Redesigning a nanobody against a metanogen output domain

The target is the metanogen output domain-containing protein from Bacteria.

Target sequence: MATEEKKKENLLEMLSYTVFGLAQGMWELFGDSSFATSTTIGDMMVARAEKAAGLEVQGETPDEILTEIVRLSVDELGLMEDGKAVFTGDHITIECDHCKGCTMCNGLQSHGVQPFYCSMFCMASSALREGTGHKNRFLSRKYDEGTKTCTIEIQTMQ

Starting nanobody, numbered straight along the chain: QVQLQESGGGLVQAGSSLRLACAATGSISSFDAMGWYRQAPGKQRGMVAIILGSGGTNYADSVKGRFTISRDNAKNTVYLQMNSLKPEDTATYYCHATTFWFKGIELYEEHYWGQGTQVTVSS

Structure prediction before any mutation:
């Protein structure tokens, strides 16, 4: 009989496989259209993060909004050790340091699945649409194994 | 120990076909994904085609409709049928396989690579 700690570990791993399988299956069925779900995923994640922190994401500009998303991800959720968002024109670059979700994203990308489910992309996309009304398009995700840094590029659309 | 060995590369004219094969020393059904990657001089290694344990396939846009990945569990071999070859397809082609597992929310992978086989497509 498994200990309570082992049961928790087993359950967490089963959920991880479930998320991986859902992402892979969606991509096999819908391909690029899977990105249509990113904002819904983000809405749920942002709402949970706000509840955990006891606050609402605030900001007048995209910079302010994303600064809050990064702060929540680091300080309240522990999703990553550090992060940064930078705007250049209609491009946004999000850098994530030691993000806990990155290895699943890496595995899915090695299976040919684009990261429509990536936590930082989904949360950023959701918060920006809510705060500015702008649509967002995923451009790229790159991971550096040596630094354990993920870089996500997004294009804002009017 | 898992070993992957490619064969079937060569020099062909544009419009020709080639069939690459990748033989494995272990059972290919034990891998979560197998596939083909290619690397041209001065370029990064890029995905060409992947076949999943489920039988699902993924292709790079540049090869869709021209290349077909398949597997034969009885022969323990994965194939890449390459039709309507273009000079842009010139590269070293590598067989690739992965297994993965989770520990908590973190995914771990083992990657296995073949030695590569050269495909050269002349105009």
């Amino acid at each position: 009989m498994a200990t309570e700690e082992k049961k928790k570990e087993n359950l967490l791993e089963m959920l991880s496989y479930t998320v991986f399988g859902l992402a892979q299956g969606m991509w096999e069925l819908f391909g690029d259209s899977s990105f249509a779900t990113s904002t819904t995923i983000g809405d749920m994640m942002v709402a949970r993060a706000e509840k955990a922190a006891g606050l609402e994401v605030q900001g007048e500009t995209p910079d302010e909004i994303l600064t809050e998303i990064v702060r929540l991800s680091v300080d309240e959720l522990g999703l990553m050790e550090d992060g940064k968002a930078v705007f250049t024109g209609d491009h946004i670059t999000i850098e994530c340091d030691h993000c806990k979700g990155c290895t699943m994203c890496n595995g899915l990308q090695s299976h040919g699945v684009q990261p429509f489910y990536c936590s930082m992309f989904c949360m950023a996309s959701s918060a920006l649409r809510e705060g500015t009304g702008h649509k967002n398009r995923f451009l790229s995700r790159k991971y550096d194994e040596g630094t354990k840094t993920c870089t996500i590029e997004i294009q804002t659309m009017q | 120990q898992v070993q992957l060995q490619e064969s079937g590369g060569g020099l062909v004219q544009a419009g020709s076909s080639l069939r690459l094969a990748c033989a494995a020393t272990g059972s290919i059904s034990s891998f979560d994904a197998m596939g083909w990657y290619r690397q041209a001089p001065g370029k990064q290694r890029g995905m060409v085609a992947i076949i999943l344990g489920s039988g699902g396939t993924n292709y790079a846009d540049s090869v869709k409709g021209r290349f077909t990945i398949s597997r034969d569990n009885a022969k323990n071999t994965v194939y890449l049928q390459m039709n309507s070859l273009k000079p842009e397809d010139t590269a070293t082609y590598y067989c690739h396989a992965t297994t993965f597992w989770f520990k908590g929310i973190e995914l771990y992978e083992e990657h296995y690579w073949g030695q590569g086989t050269q495909v050269t497509v002349s105009s």

Every structure described here, and the direction of every change in binding, was computed; none of it has been confirmed by measurement.

Following S54D/I105Q/L107I, the complex with the target was predicted to be far less stable. I105 and L107 sit in CDR3, where I105 had packed against the target's L12 and K100, and L107 against its F20, T103, M104 and G107. S54, in CDR2, lay near the target's E28 without much contact. No interface could be modelled with confidence for the variant, so its new contacts are unknown. Polar Q105 probably suited the greasy surface of L12 poorly, but three mutations came together and the blame cannot be divided. The starting design remained the incumbent.

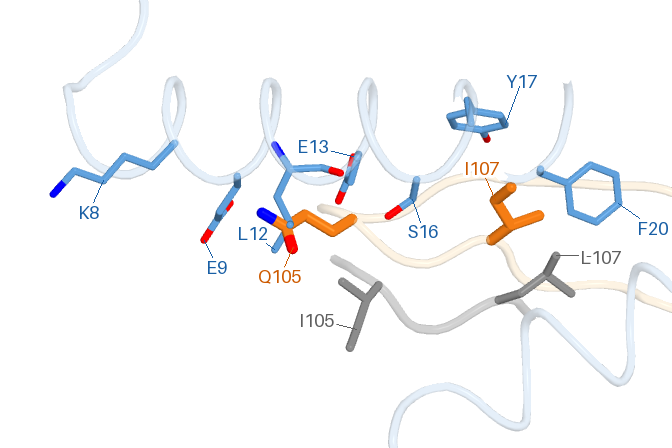
I105Q and L107I laid onto the earlier pose, old side chains gray, new ones orange and target residues blue, including L12, E13, Y17 and F20. Each close-up shows one of several predicted models, with close polar atoms joined by dashes; a bond that most other predictions lack is treated as absent in the text.

Next to the incumbent, the D32G/N58F/W101Y variant was predicted to bind the target worse. In CDR2, the side chain of N58 had hydrogen-bonded to the backbone of the target's H111 and packed on G112; F58 kept no steady contact. G32 in CDR1 and Y101 in CDR3 stayed as marginal as the residues they replaced, while I50 lost its packing on H111. The large ring of F58 may simply have been too bulky for N58's place. The incumbent was kept.

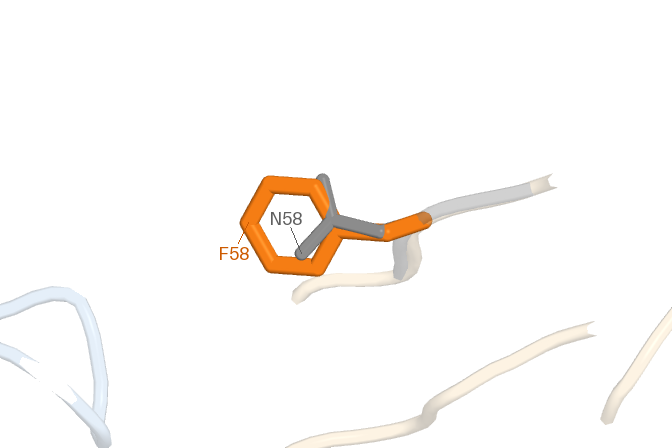
N58F, with the old binder laid onto the new pose; no target residue is close enough to be drawn.

Introduced into the incumbent, A33K/F100K/E109S was predicted to produce a large loss in binding to the target. A33 in CDR1 had packed on the target's H111, F100 in CDR3 on Y17, F20 and H111, and E109 in CDR3 had hydrogen-bonded to S110. The model gave no trustworthy interface for the variant. A charged lysine is a likely misfit where F100 had met two aromatic residues, though the three changes were not separated. The incumbent did not change.

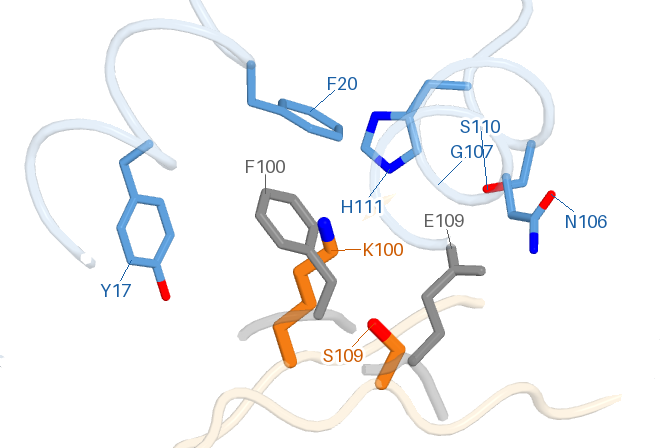
F100K and E109S laid onto the earlier pose, near target residues Y17, F20, S110 and H111.

Once I50D/F102L/I105R was in the sequence, affinity was predicted to be much lower. I50 in CDR2 had packed on the target's H111. F102 in CDR3 had lain against S16, Y17, F20 and M104, with its backbone hydrogen-bonded to Y17, and I105 had covered L12 and K100. Again the variant's interface could not be placed reliably. R105 would have brought positive charge towards the positive K100, a plausible contributor but not a proven one. The starting design stayed in front.

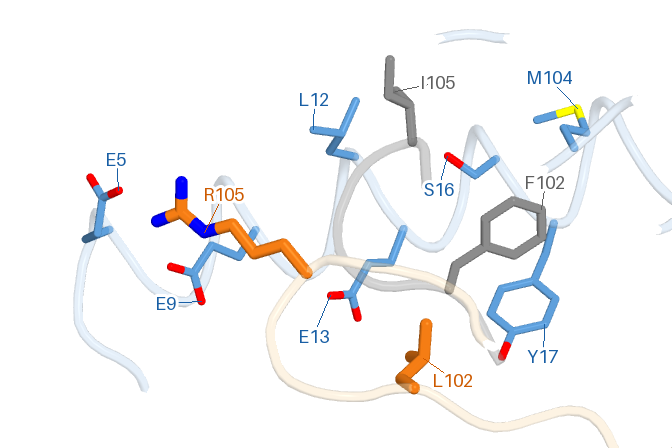
F102L and I105R laid onto the earlier pose, near target residues L12, S16, Y17 and M104.

F102W: predicted binding deteriorated sharply versus the incumbent. This mutation came alone, so the loss belongs to position 102. F102 had filled a site formed by the target's S16, Y17, F20 and M104; with W102, no confident arrangement emerged. Tryptophan is also aromatic but larger, so the site probably has little room to spare. The incumbent was retained.

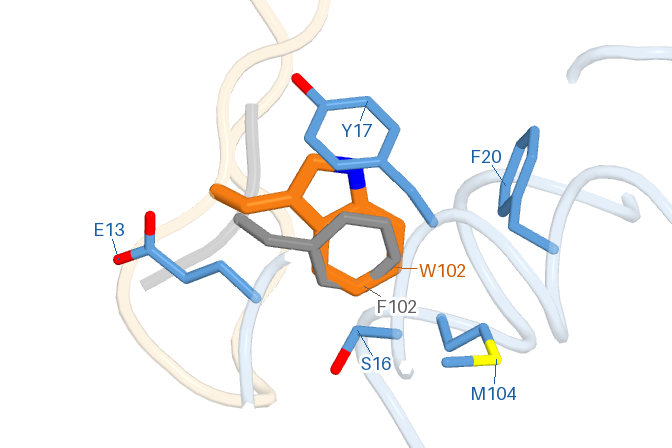
F102W, near target residues S16, Y17, F20 and M104.

With G56F, the binder was predicted to bind the target more readily. G56 in CDR2 had made only slight contact with the target's E28, whereas F56 packed on both W27 and E28. The price was two contacts with H111: the packing of I50 and the hydrogen bond from N58. An aromatic side chain meeting the exposed ring of W27 is a reasonable explanation for the net gain. G56F was carried forward as the new incumbent.

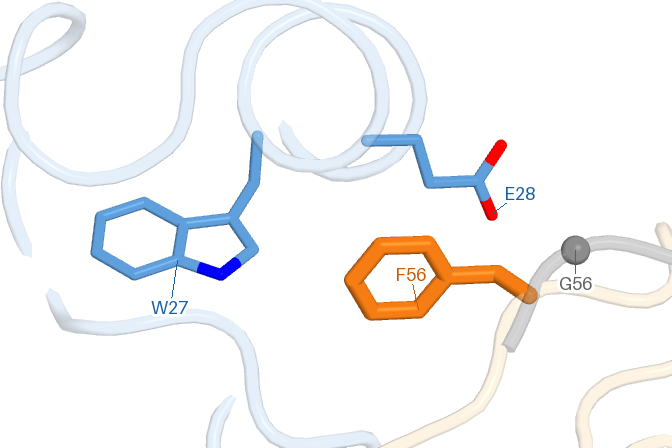
G56F, near target residues W27 and E28.

Following L52T, the complex with the target was predicted to be less stable. In the incumbent, L52 in CDR2 packed on the target's Q24 and H111. T52 stayed near Q24, E28 and H111 but touched them only lightly. Threonine is shorter and more polar than leucine, which probably explains the lost packing. The incumbent kept L52.

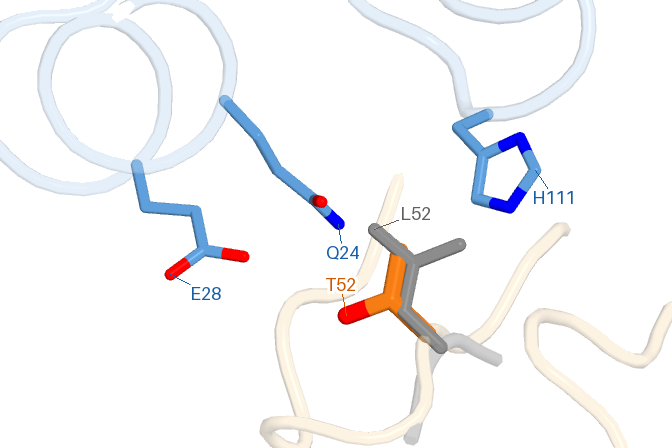
L52T, near target residues Q24, E28 and H111.

Next to the incumbent, the D32S/L52T/W101K variant was predicted to bind the target better. In CDR1, S32 hydrogen-bonded to the target's H111, which D32 had only grazed. T52 now packed on H111, while K101 in CDR3 stayed at the edge of Y17, as W101 had. Elsewhere, I50 regained H111, E106 packed on K100 and E109 on G107. L52T alone had been predicted to weaken binding, so the gain depended on its companions; which one mattered more was not tested. The opposite charges of E106 and K100 probably helped. All three mutations were carried forward.

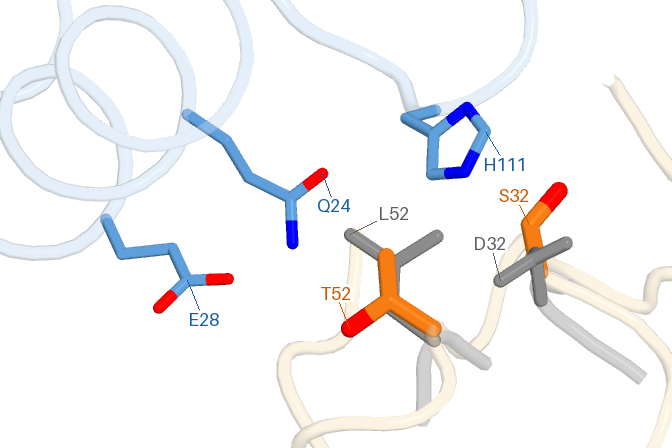
D32S and L52T, near target residues Q24, E28 and H111.

Introduced into the incumbent, N58T was predicted to produce a gain in binding to the target. N58 had by now packed on the target's G112 and hydrogen-bonded to its backbone; T58 kept the packing and gave up the hydrogen bond. The contacts alone do not account for the improvement. One possibility is that threonine, being less polar than asparagine, is cheaper to bury. N58T joined the incumbent.

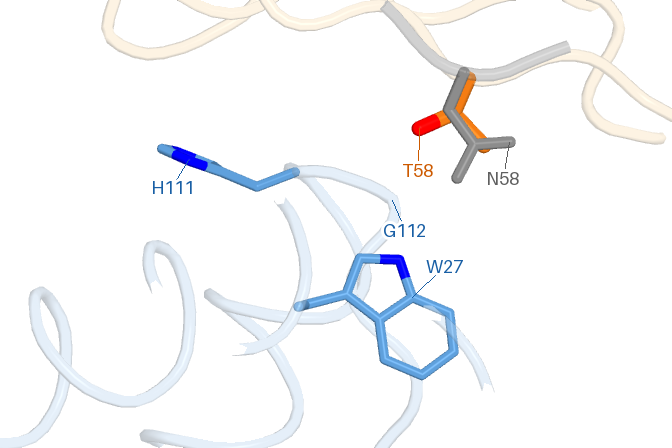
N58T, near target residues W27, H111 and G112.

Once I105V was in the sequence, affinity was predicted to be essentially unchanged. V105 packed on the target's L12 and K100 just as I105 had. The two side chains are both branched and hydrophobic, differing by one carbon, which probably makes them interchangeable here. With no advantage to claim, V105 was not adopted, and the incumbent kept I105.

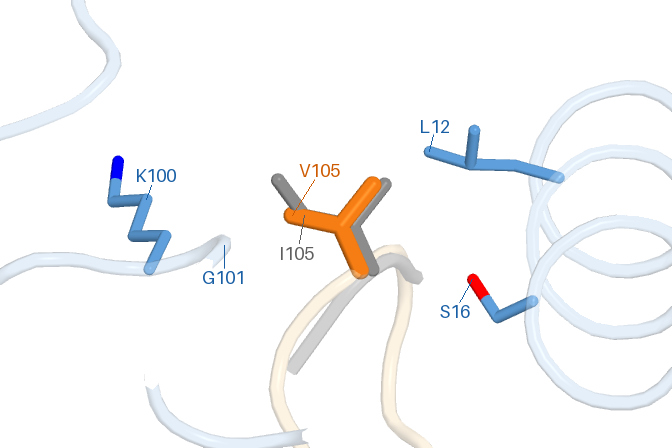
I105V, near target residues L12, S16 and K100.

S32E/I105V/E109S: predicted binding deteriorated greatly versus the incumbent. E32 only grazed the target's H111, to which S32 had hydrogen-bonded. V105 held L12 but not K100, and E106 also let go of K100. S109 kept no steady contact, where E109 had packed on G107 and hydrogen-bonded to S110. Since I105V alone had been neutral, the damage more likely came from S32E, E109S or the combination; serine is probably too short to replace E109's reach. The incumbent stood.

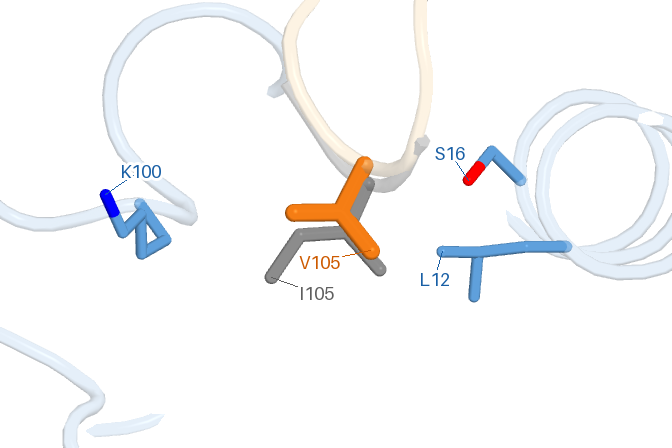
I105V, as part of S32E/I105V/E109S, near target residues L12, S16 and K100.

With G104T/I105L/L107S, the binder was predicted to bind the target far less readily. All three positions are in CDR3. G104 had hydrogen-bonded through its backbone to the target's E13 and S16; T104 packed on E9 instead. L105 lost the firm packing on L12 and K100, and S107 kept only T103 from L107's contacts. Serine's small, polar side chain probably could not fill the space L107 had occupied, though the three effects remain entangled. The incumbent was unchanged.

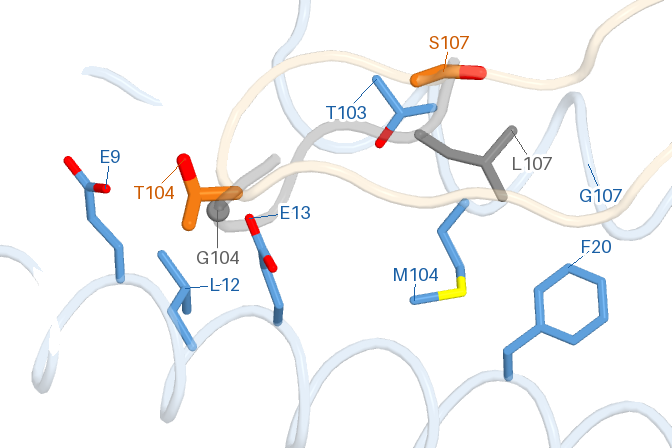
G104T, I105L and L107S, near target residues E9, L12, F20 and M104.

Following T52M, the complex with the target was predicted to be less stable. M52 added packing on the target's Q24 to that on H111, and S32 and F100 also packed on H111. Against this, T58 lost G112 and E106 lost K100. The longer methionine may have gained its own contacts by disturbing its neighbors'. T52 stayed in the incumbent.

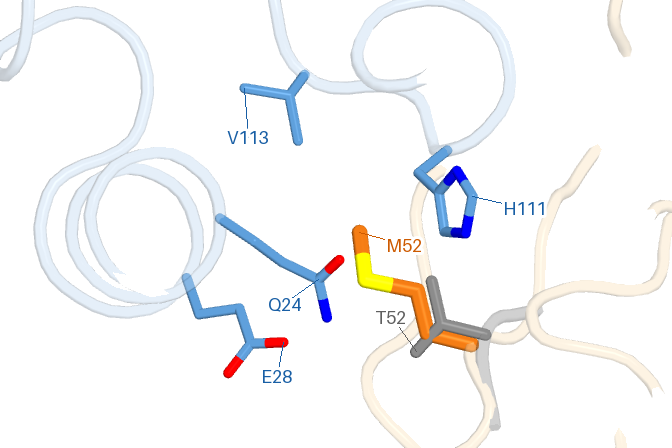
T52M, near target residues Q24, E28 and H111.

Next to the incumbent, the T98F variant was predicted to bind the target worse. T98, near the start of CDR3, had touched the target's S110 only slightly; F98 packed on G107, S110 and H111. However, E109 lost both its packing on G107 and its hydrogen bond to S110, and E106 lost K100. The bulky ring probably crowded E109 out. T98 was retained.

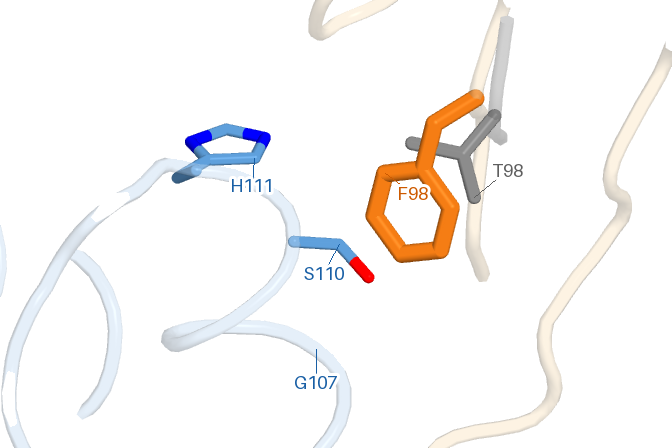
T98F, near target residues G107, S110 and H111.

Introduced into the incumbent, A33S was predicted to produce a loss in binding to the target. S33 kept the packing on the target's H111 and added a hydrogen bond to the backbone of S110, and S32 and F100 gained contacts with H111 too. Only E106's packing on K100 disappeared. The contacts do not clearly explain the loss; the cost of burying a polar hydroxyl is one possibility. The incumbent kept A33.

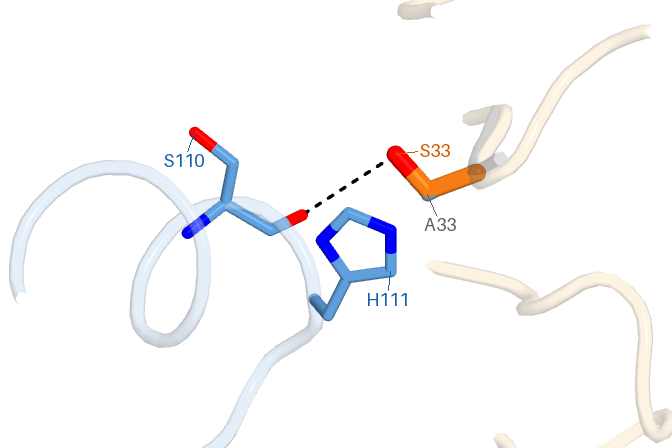
A33S, near target residues S110 and H111.

Once F102N was in the sequence, affinity was predicted to be much lower. N102 packed on the target's E13 and abandoned S16, Y17, F20 and M104. G104 lost its backbone hydrogen bonds to E13 and S16, and E106 lost K100. New contacts from L107 to S16 and Y17, and from E109 to H111, did not compensate. Small, polar asparagine probably cannot replace an aromatic ring in this greasy site. F102 remained.

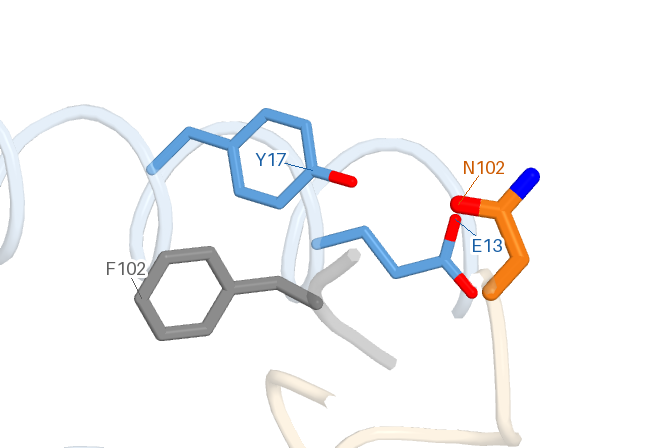
F102N, with the old binder laid onto the new pose, near target residues E13 and Y17.

T52I/F100W/L107W: predicted binding deteriorated severely versus the incumbent. I52 added the target's Q24, and W100 kept Y17 and F20 while gaining packing and a hydrogen bond with H111. W107 lost only M104 from L107's contacts. But A33 and I50 both left H111, and E106 left K100. Two added tryptophans may have been too much bulk for CDR3, though no single mutation can be blamed. The incumbent held.

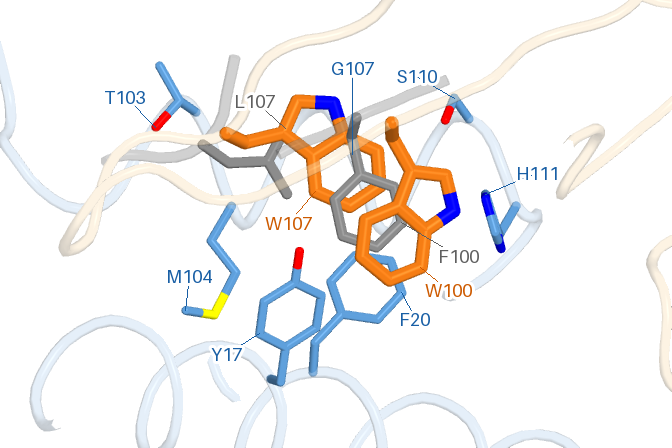
F100W and L107W, near target residues Y17, F20, T103 and H111.

With F100G/K103N/E106R, the binder was predicted to bind the target far less readily. G100 lost F100's packing on the target's Y17 and F20, and R106 lost E106's packing on K100. N103, like K103, stayed marginal. The backbone hydrogen bonds of G104 and L107 vanished as well. Placing R106 near K100 probably set like charges against each other, but the three changes were not tested apart. The incumbent was not replaced.

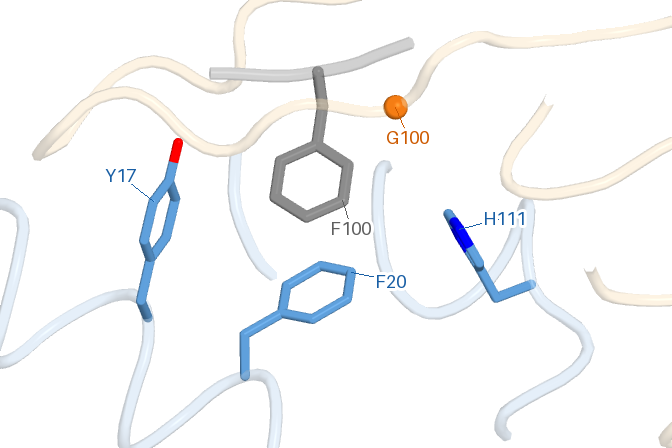
F100G, near target residues Y17, F20 and H111.

The overall best was therefore the design that N58T completed, carrying D32S/L52T/G56F/N58T/W101K and predicted to bind far better than the start.

Final nanobody: QVQLQESGGGLVQAGSSLRLACAATGSISSFSAMGWYRQAPGKQRGMVAIITGSGFTTYADSVKGRFTISRDNAKNTVYLQMNSLKPEDTATYYCHATTFKFKGIELYEEHYWGQGTQVTVSS

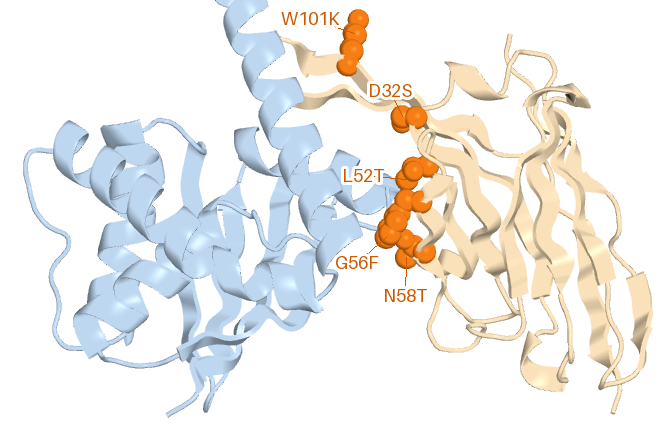
The whole final complex, target pale blue and binder pale orange, with the side chains that differ from the start as orange spheres.

The predictions favor a binder whose CDR3 presents a greasy face to this target. Position 102 is the clearest case: phenylalanine fits among the target's S16, Y17, F20 and M104, while tryptophan and asparagine each failed alone. Position 105 wants a branched hydrophobic side chain, isoleucine or valine, against L12 and K100. F100 and L107 also appear important, although their replacements were tried only in groups. The same doubt covers G104, whose backbone holds E13 and S16, and the acidic E106 and E109, which meet K100 and the G107/S110 area.

Around the target's H111, small side chains serve best: alanine at 33, and serine at 32 with threonine at 52, a pair supported only alongside K101. Threonine suits position 58 beside G112, and an aromatic at 56 can use W27. What the predictions advise against is resizing F102, enlarging T98 or T52, making A33 polar and, more tentatively, putting positive charge near K100 or polar groups against the greasy CDR3 site. New contacts alone are no guarantee: several variants gained them and were still predicted to bind worse.